# Shaping a nanobody against a sulfur carrier protein

Our target is the sulfur carrier subunit of molybdopterin synthase from Chloroflexota, a small protein that delivers sulfur during molybdenum cofactor synthesis.

Target sequence: MLVKVKLFATLRKYLPGATLGTAVDFEVQEGSSLLDLFALLNIPAEEVKLTYVNGIYCDPETILNNADEVGIFPPVGGG

The site combines an exposed loop, the edge of a strand and the end of a helix. Facing it is a nanobody of 121 residues.

Starting sequence: QVQLQESGGGVVGPGGSLRLACAFSGRTSSINAIAWFRQTPGEERDFVAAIYWNNGGRSYGDFVEGRFTITRDNAKNTVNLQMNFLKPEDTADYYCAALIIDSGGNSYDYWGQGTQVTVSS

We number each chain sequentially, without an antibody scheme. On the target, the loop carries Leu15, Pro16 and Gly17, the strand runs through Val24 to Glu27, and the helix ends with Ala39, Leu40 and Leu41, just before Asn42.

Every structure here is computed, and every effect on binding is a model's judgment of the interface rather than a measurement. Each design makes a swap or two in the best sequence so far, which we call the template, and is compared with it.

## The strand face and the CDR3 rim

We begin with N32Q+S59W, which is a poorer predicted binder. In the template, Asn32 of CDR1 only grazes the target, while Ser59 of CDR2 rests against target Phe26. The variant has no reliable pose, so we cannot trace the loss to either swap.

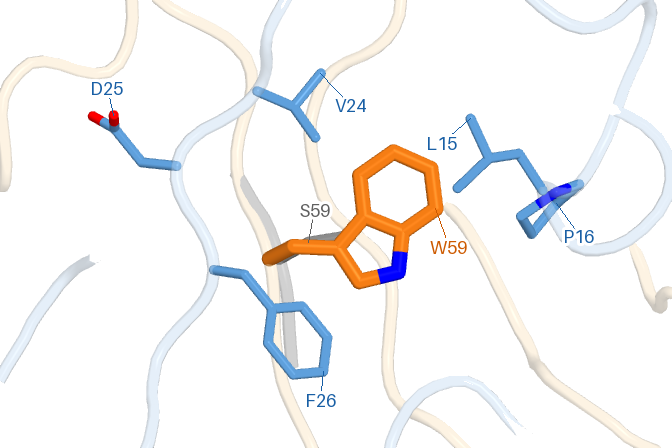
S59W beside target Leu15, Val24 and Phe26, with the old side chain gray, the new one orange and target residues blue. Dashes in these pictures mark polar contacts in a single prediction; the discussion ignores those that don't recur across predictions.

With G105W, in CDR3, predicted binding is essentially unchanged. The glycine's backbone hydrogen bond to target Lys13 gives way to tryptophan packing against target Arg12, and binder Tyr108 reaches target Pro16. It looks like an even trade, and the template stays.

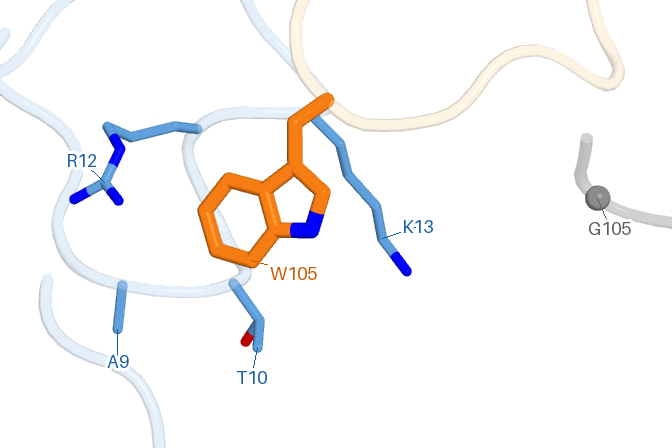
G105W near target Arg12 and Lys13, with the old binder laid onto the new pose.

## The helix end and the proline loop

The CDR2 swap N55Y is favored by the calculation and becomes the template. The asparagine's hydrogen bonds to target Asn42 and the backbone of Ala39 and Leu40 are replaced by a ring lying against Ala39. Meanwhile, binder Asn32 engages target Asn42, and binder Ser59 bonds to the backbone of target Asp25. The benefit may come partly from these wider adjustments.

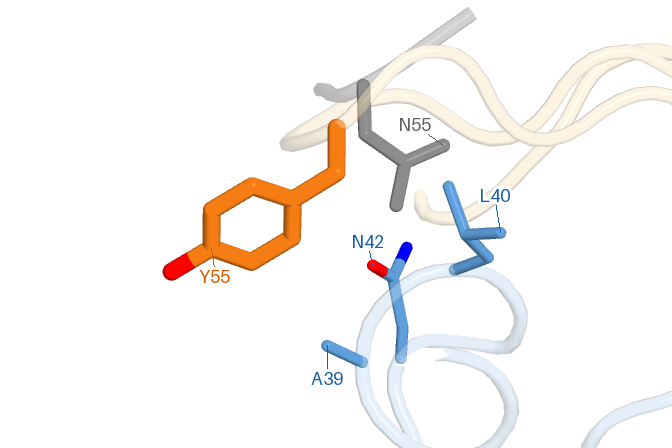
N55Y beside target Ala39, Leu40 and Asn42.

Now take Y55N+D109Y: a better predicted binder, and our new template. The restored Asn55 packs against target Leu40 and bonds to its backbone. In CDR3, Asp109 gives up a hydrogen bond to the backbone of target Gly17, and the tyrosine hardly reaches the loop. Notice that this design differs from the start only by D109Y. That points to position 109 as the source of the gain, though its contacts do not explain why.

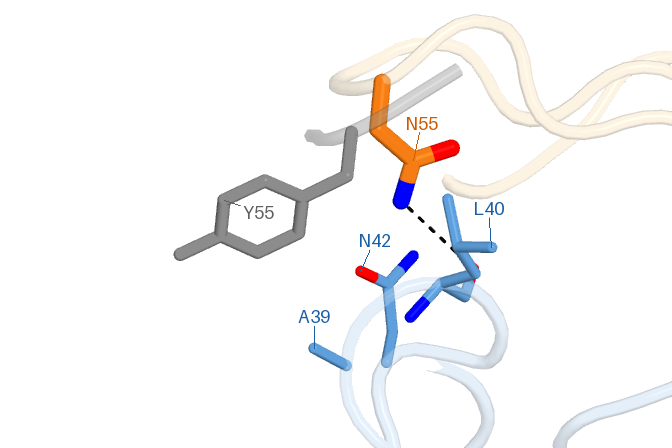
Y55N beside target Ala39, Leu40 and Asn42.

A35Y+S59M is strongly disfavored by the calculation. In the template, Ala35 of CDR1 sits against target Pro16, and Ser59 against target Phe26. A tyrosine might crowd the proline, but with paired swaps and no dependable pose, that remains a guess.

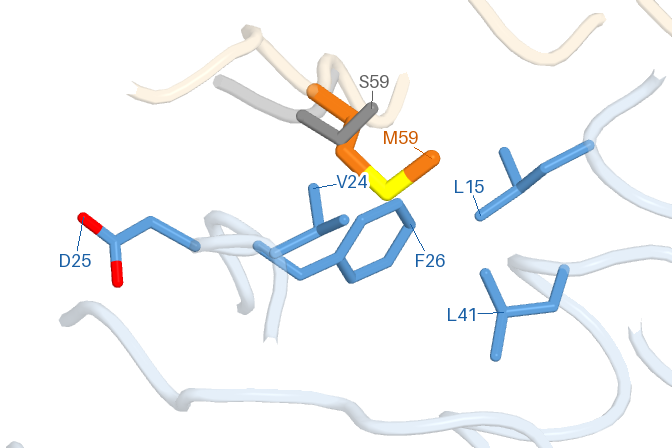
S59M among target Leu15, Val24, Phe26 and Leu41.

## The strand edge and the hydrophobic patch

R58K, in CDR2, leaves the prediction about level, so we keep arginine. Lysine preserves the packing and the backbone-to-backbone hydrogen bond with target Glu27, but loses the salt bridge. That charge pair seems to contribute little here.

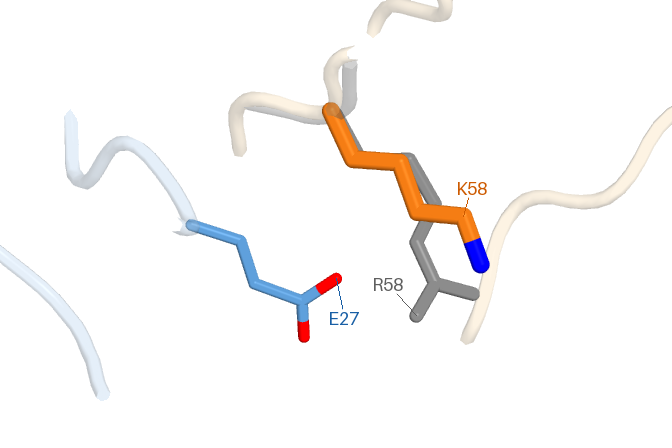
R58K opposite target Glu27.

The calculation disfavors N32Y+L99V. Binder Tyr32 exchanges a hydrogen bond to target Asn42 for bonds to the backbone of Tyr14 and Leu41, plus some packing. In CDR3, the shorter Val99 still meets target Pro16, although binder Ala35 no longer does. We cannot separate the swaps, but new contacts clearly need not improve a prediction.

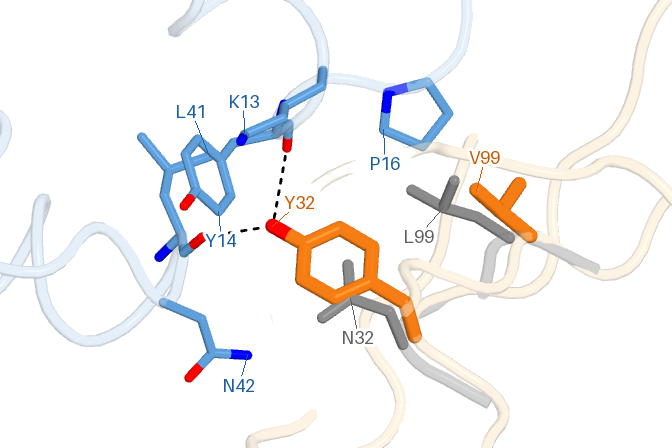
N32Y+L99V with target Tyr14, Pro16, Leu41 and Asn42.

Y52N gives a poorer predicted binder. Tyr52, in CDR2, lies against target Leu15, Phe26 and Leu41 while hydrogen bonding to the backbone of Tyr14. Asparagine finds another backbone partner in target Leu40 but loses that packing. This hydrophobic patch probably needs more cover than a small polar group provides.

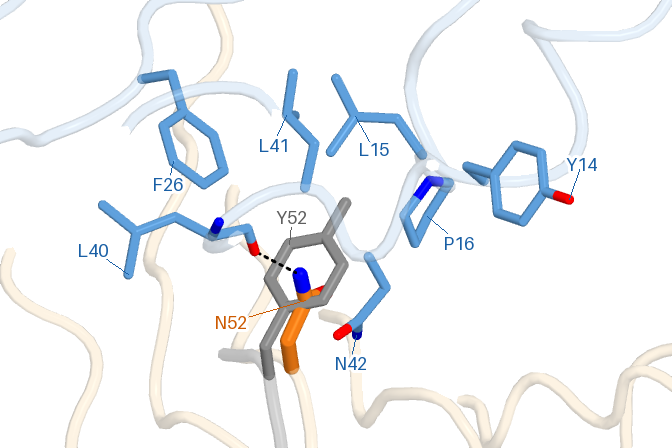
Y52N among target Tyr14, Leu15, Phe26, Leu40 and Leu41.

Next comes G57A, which the calculation favors. Gly57, also in CDR2, scarcely reaches target Phe26 and Leu40, whereas alanine packs against both. The added methyl plausibly fills a small gap, and may also stiffen the backbone. Ala57 joins the template.

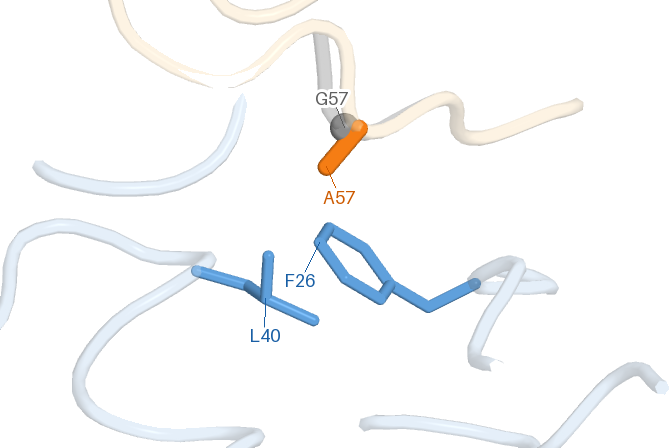
G57A next to target Phe26 and Leu40.

## Between the loop and the strand

S59Y+Y109V is a better predicted binder, and we carry both swaps forward. Where binder Ser59 meets only target Phe26, tyrosine spans Leu15, Val24 and Phe26 and hydrogen bonds to the backbone of Pro16. Binder Val109 makes no lasting contact. The new ring is an appealing explanation, but this pair alone cannot assign the credit.

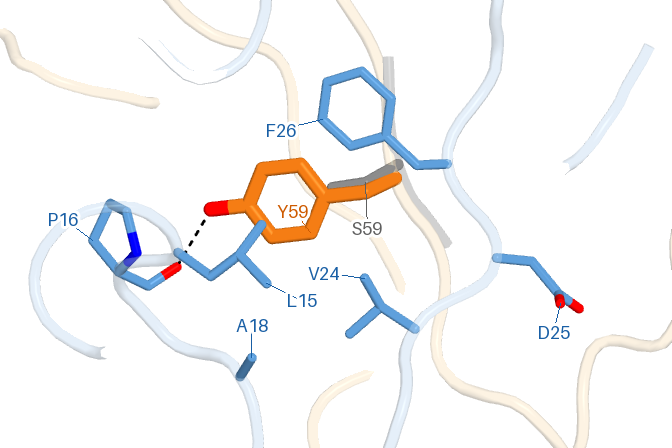
S59Y among target Leu15, Pro16, Val24 and Phe26.

With Y52I+R58K we get a far poorer predicted binder, which cannot be placed with confidence. The swaps remove the ring covering target Phe26 and Leu41 and the arginine paired with target Glu27. Because R58K alone is neutral in an earlier template, suspicion falls mainly on Y52I.

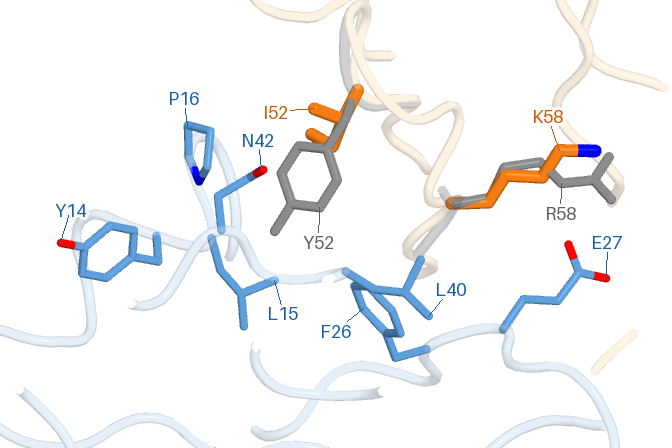
Y52I+R58K near target Tyr14, Phe26 and Glu27, with the variant laid onto the earlier design's pose.

The calculation heavily disfavors Y52L+Y59M, and no trustworthy pose emerges. Both template tyrosines touch target Phe26 and bond to the target backbone. Leucine and methionine remain hydrophobic but have neither ring nor hydroxyl, suggesting that greasiness alone is insufficient for this pair of positions.

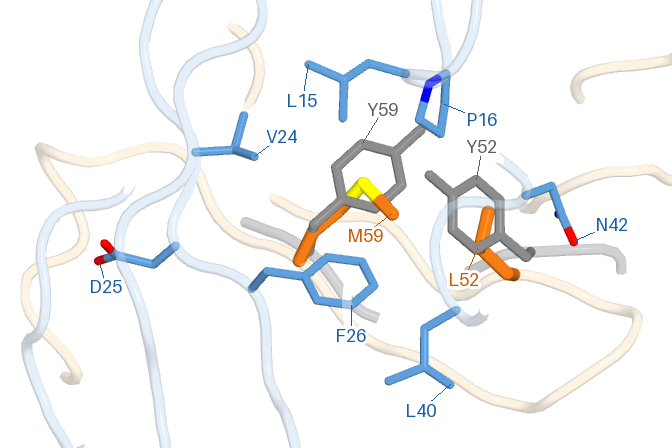
Y52L+Y59M around target Leu15, Pro16, Val24 and Phe26.

Y59S on its own is a much poorer predicted binder. Serine keeps contact with target Phe26 but loses Leu15, Val24 and the bond to Pro16. Since binder Val109 stays in place, this isolates Tyr59 and supports crediting it for the earlier gain.

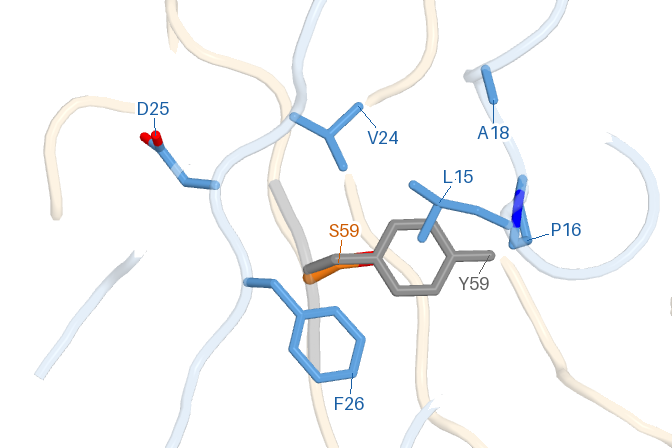
Y59S beside target Leu15, Pro16, Val24 and Phe26.

Y59V is sharply disfavored by the calculation. Valine still touches target Leu15, Val24 and Phe26, but cannot make the hydrogen bond to the Pro16 backbone. As with serine, framework Phe47 also loses contact with target Ala18. Reaching the same hydrophobic neighbors is apparently not enough without the hydroxyl, the broad ring, or both.

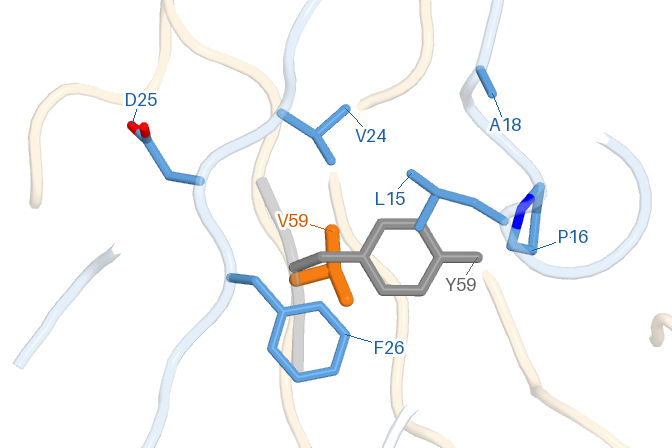
Y59V beside target Leu15, Pro16, Ala18, Val24 and Phe26.

## CDR2 and its CDR1 neighbors

R58Y produces a far poorer predicted binder with no credible pose. Template Arg58 holds target Glu27 through a backbone hydrogen bond and a salt bridge. Recall that lysine loses the bridge at no evident cost. The trouble may therefore be a rigid ring at the strand edge, or the loss of positive charge altogether.

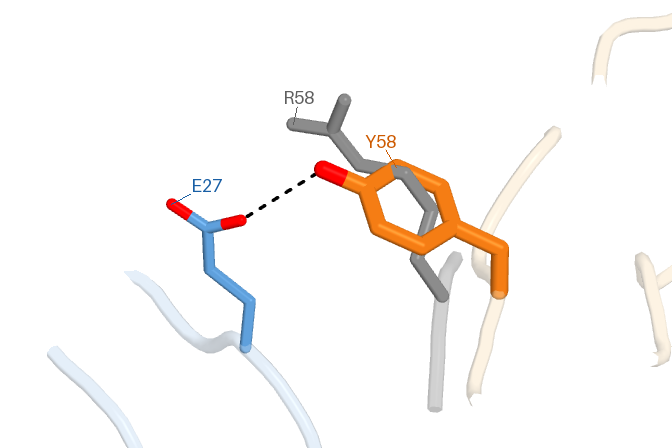
R58Y opposite target Glu27.

The calculation strongly disfavors N32Y+N55M. In this template, Asn32 only brushes target Pro16, while Asn55 bonds to the backbone of target Leu40, a role methionine's side chain cannot fill. However, the pose is uncertain, tyrosine is tolerated at 55 earlier, and N32Y appears in another disfavored pair. The cause stays open.

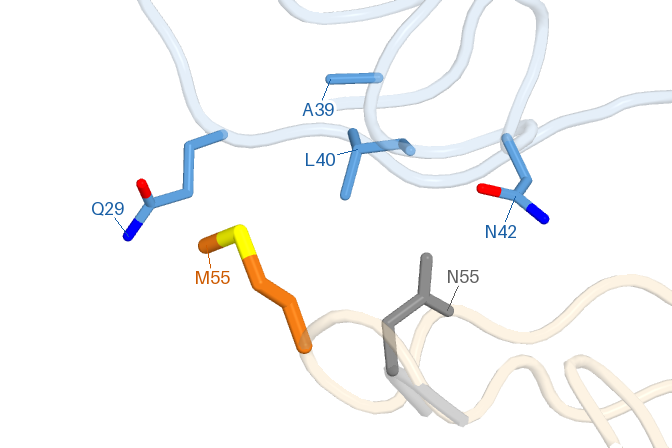
N55M near target Gln29, Ala39, Leu40 and Asn42.

A33V+Y52I is a much poorer predicted binder, without a settled pose. Ala33 of CDR1 has only a glancing contact with target Pro16, whereas Tyr52 covers target Phe26 and Leu41. Losing that tyrosine is the likelier cause, given the other swaps at 52, though valine could contribute.

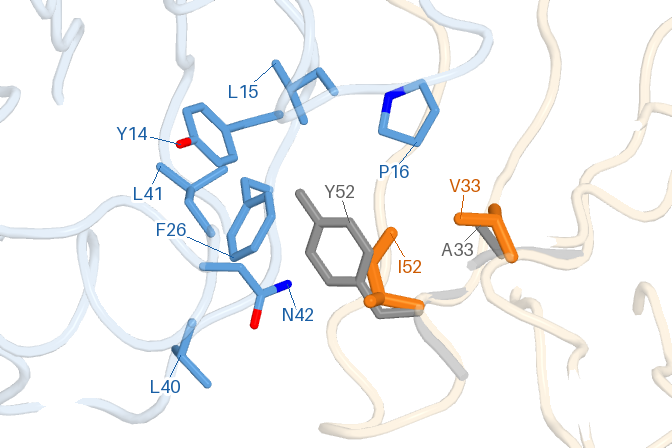
A33V+Y52I near target Tyr14, Pro16, Phe26 and Leu41, with the variant laid onto the earlier design's pose.

N54S is disfavored by the calculation. Asn54 of CDR2 hydrogen bonds to target Asn42, and serine barely reaches it. Both side chains are polar, so length is probably what matters.

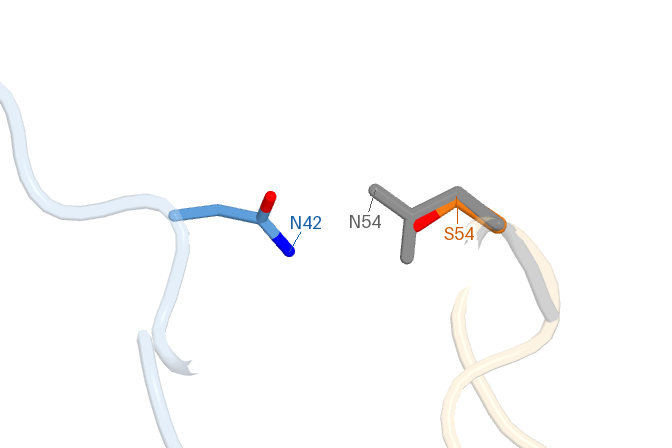
N54S next to target Asn42.

## The whole interface

The best design is the template reached with S59Y+Y109V. Relative to the start it carries G57A+S59Y+D109V, and it is a far better predicted binder with a confidently modelled interface.

Final sequence: QVQLQESGGGVVGPGGSLRLACAFSGRTSSINAIAWFRQTPGEERDFVAAIYWNNGARYYGDFVEGRFTITRDNAKNTVNLQMNFLKPEDTADYYCAALIIDSGGNSYVYWGQGTQVTVSS

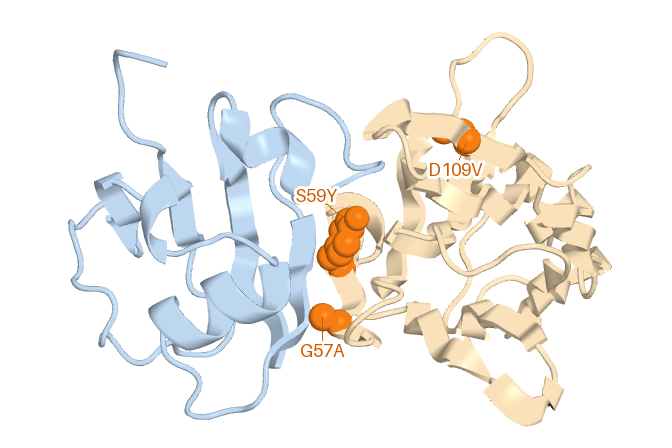
The final complex, with the target pale blue, the binder pale orange and side chains that differ from the start as orange spheres.

So what does this target want? The predictions favor a CDR2 that covers the hydrophobic patch around target Phe26 while bonding to nearby backbone. Binder Tyr52 and Tyr59 each do both jobs, and Ala57 adds a small nonpolar contact.

Around that center, they favor asparagine over serine at binder position 54, and a long, positive side chain at 58. Position 55 accepts asparagine or, in an earlier template, tyrosine, while 109 needs no steady contact and appears better without aspartate. Binder Tyr60 pairs with the backbone of target Asp25, and binder Phe37, Phe47 and Leu99 lie against the proline loop, though none is tested alone.

The predictions argue against replacing the tyrosines at 52 and 59, shortening 54, or putting tyrosine at 58. Extra bulk at 32, 33 or 35 also looks unpromising, with the caution that those swaps appear only in pairs.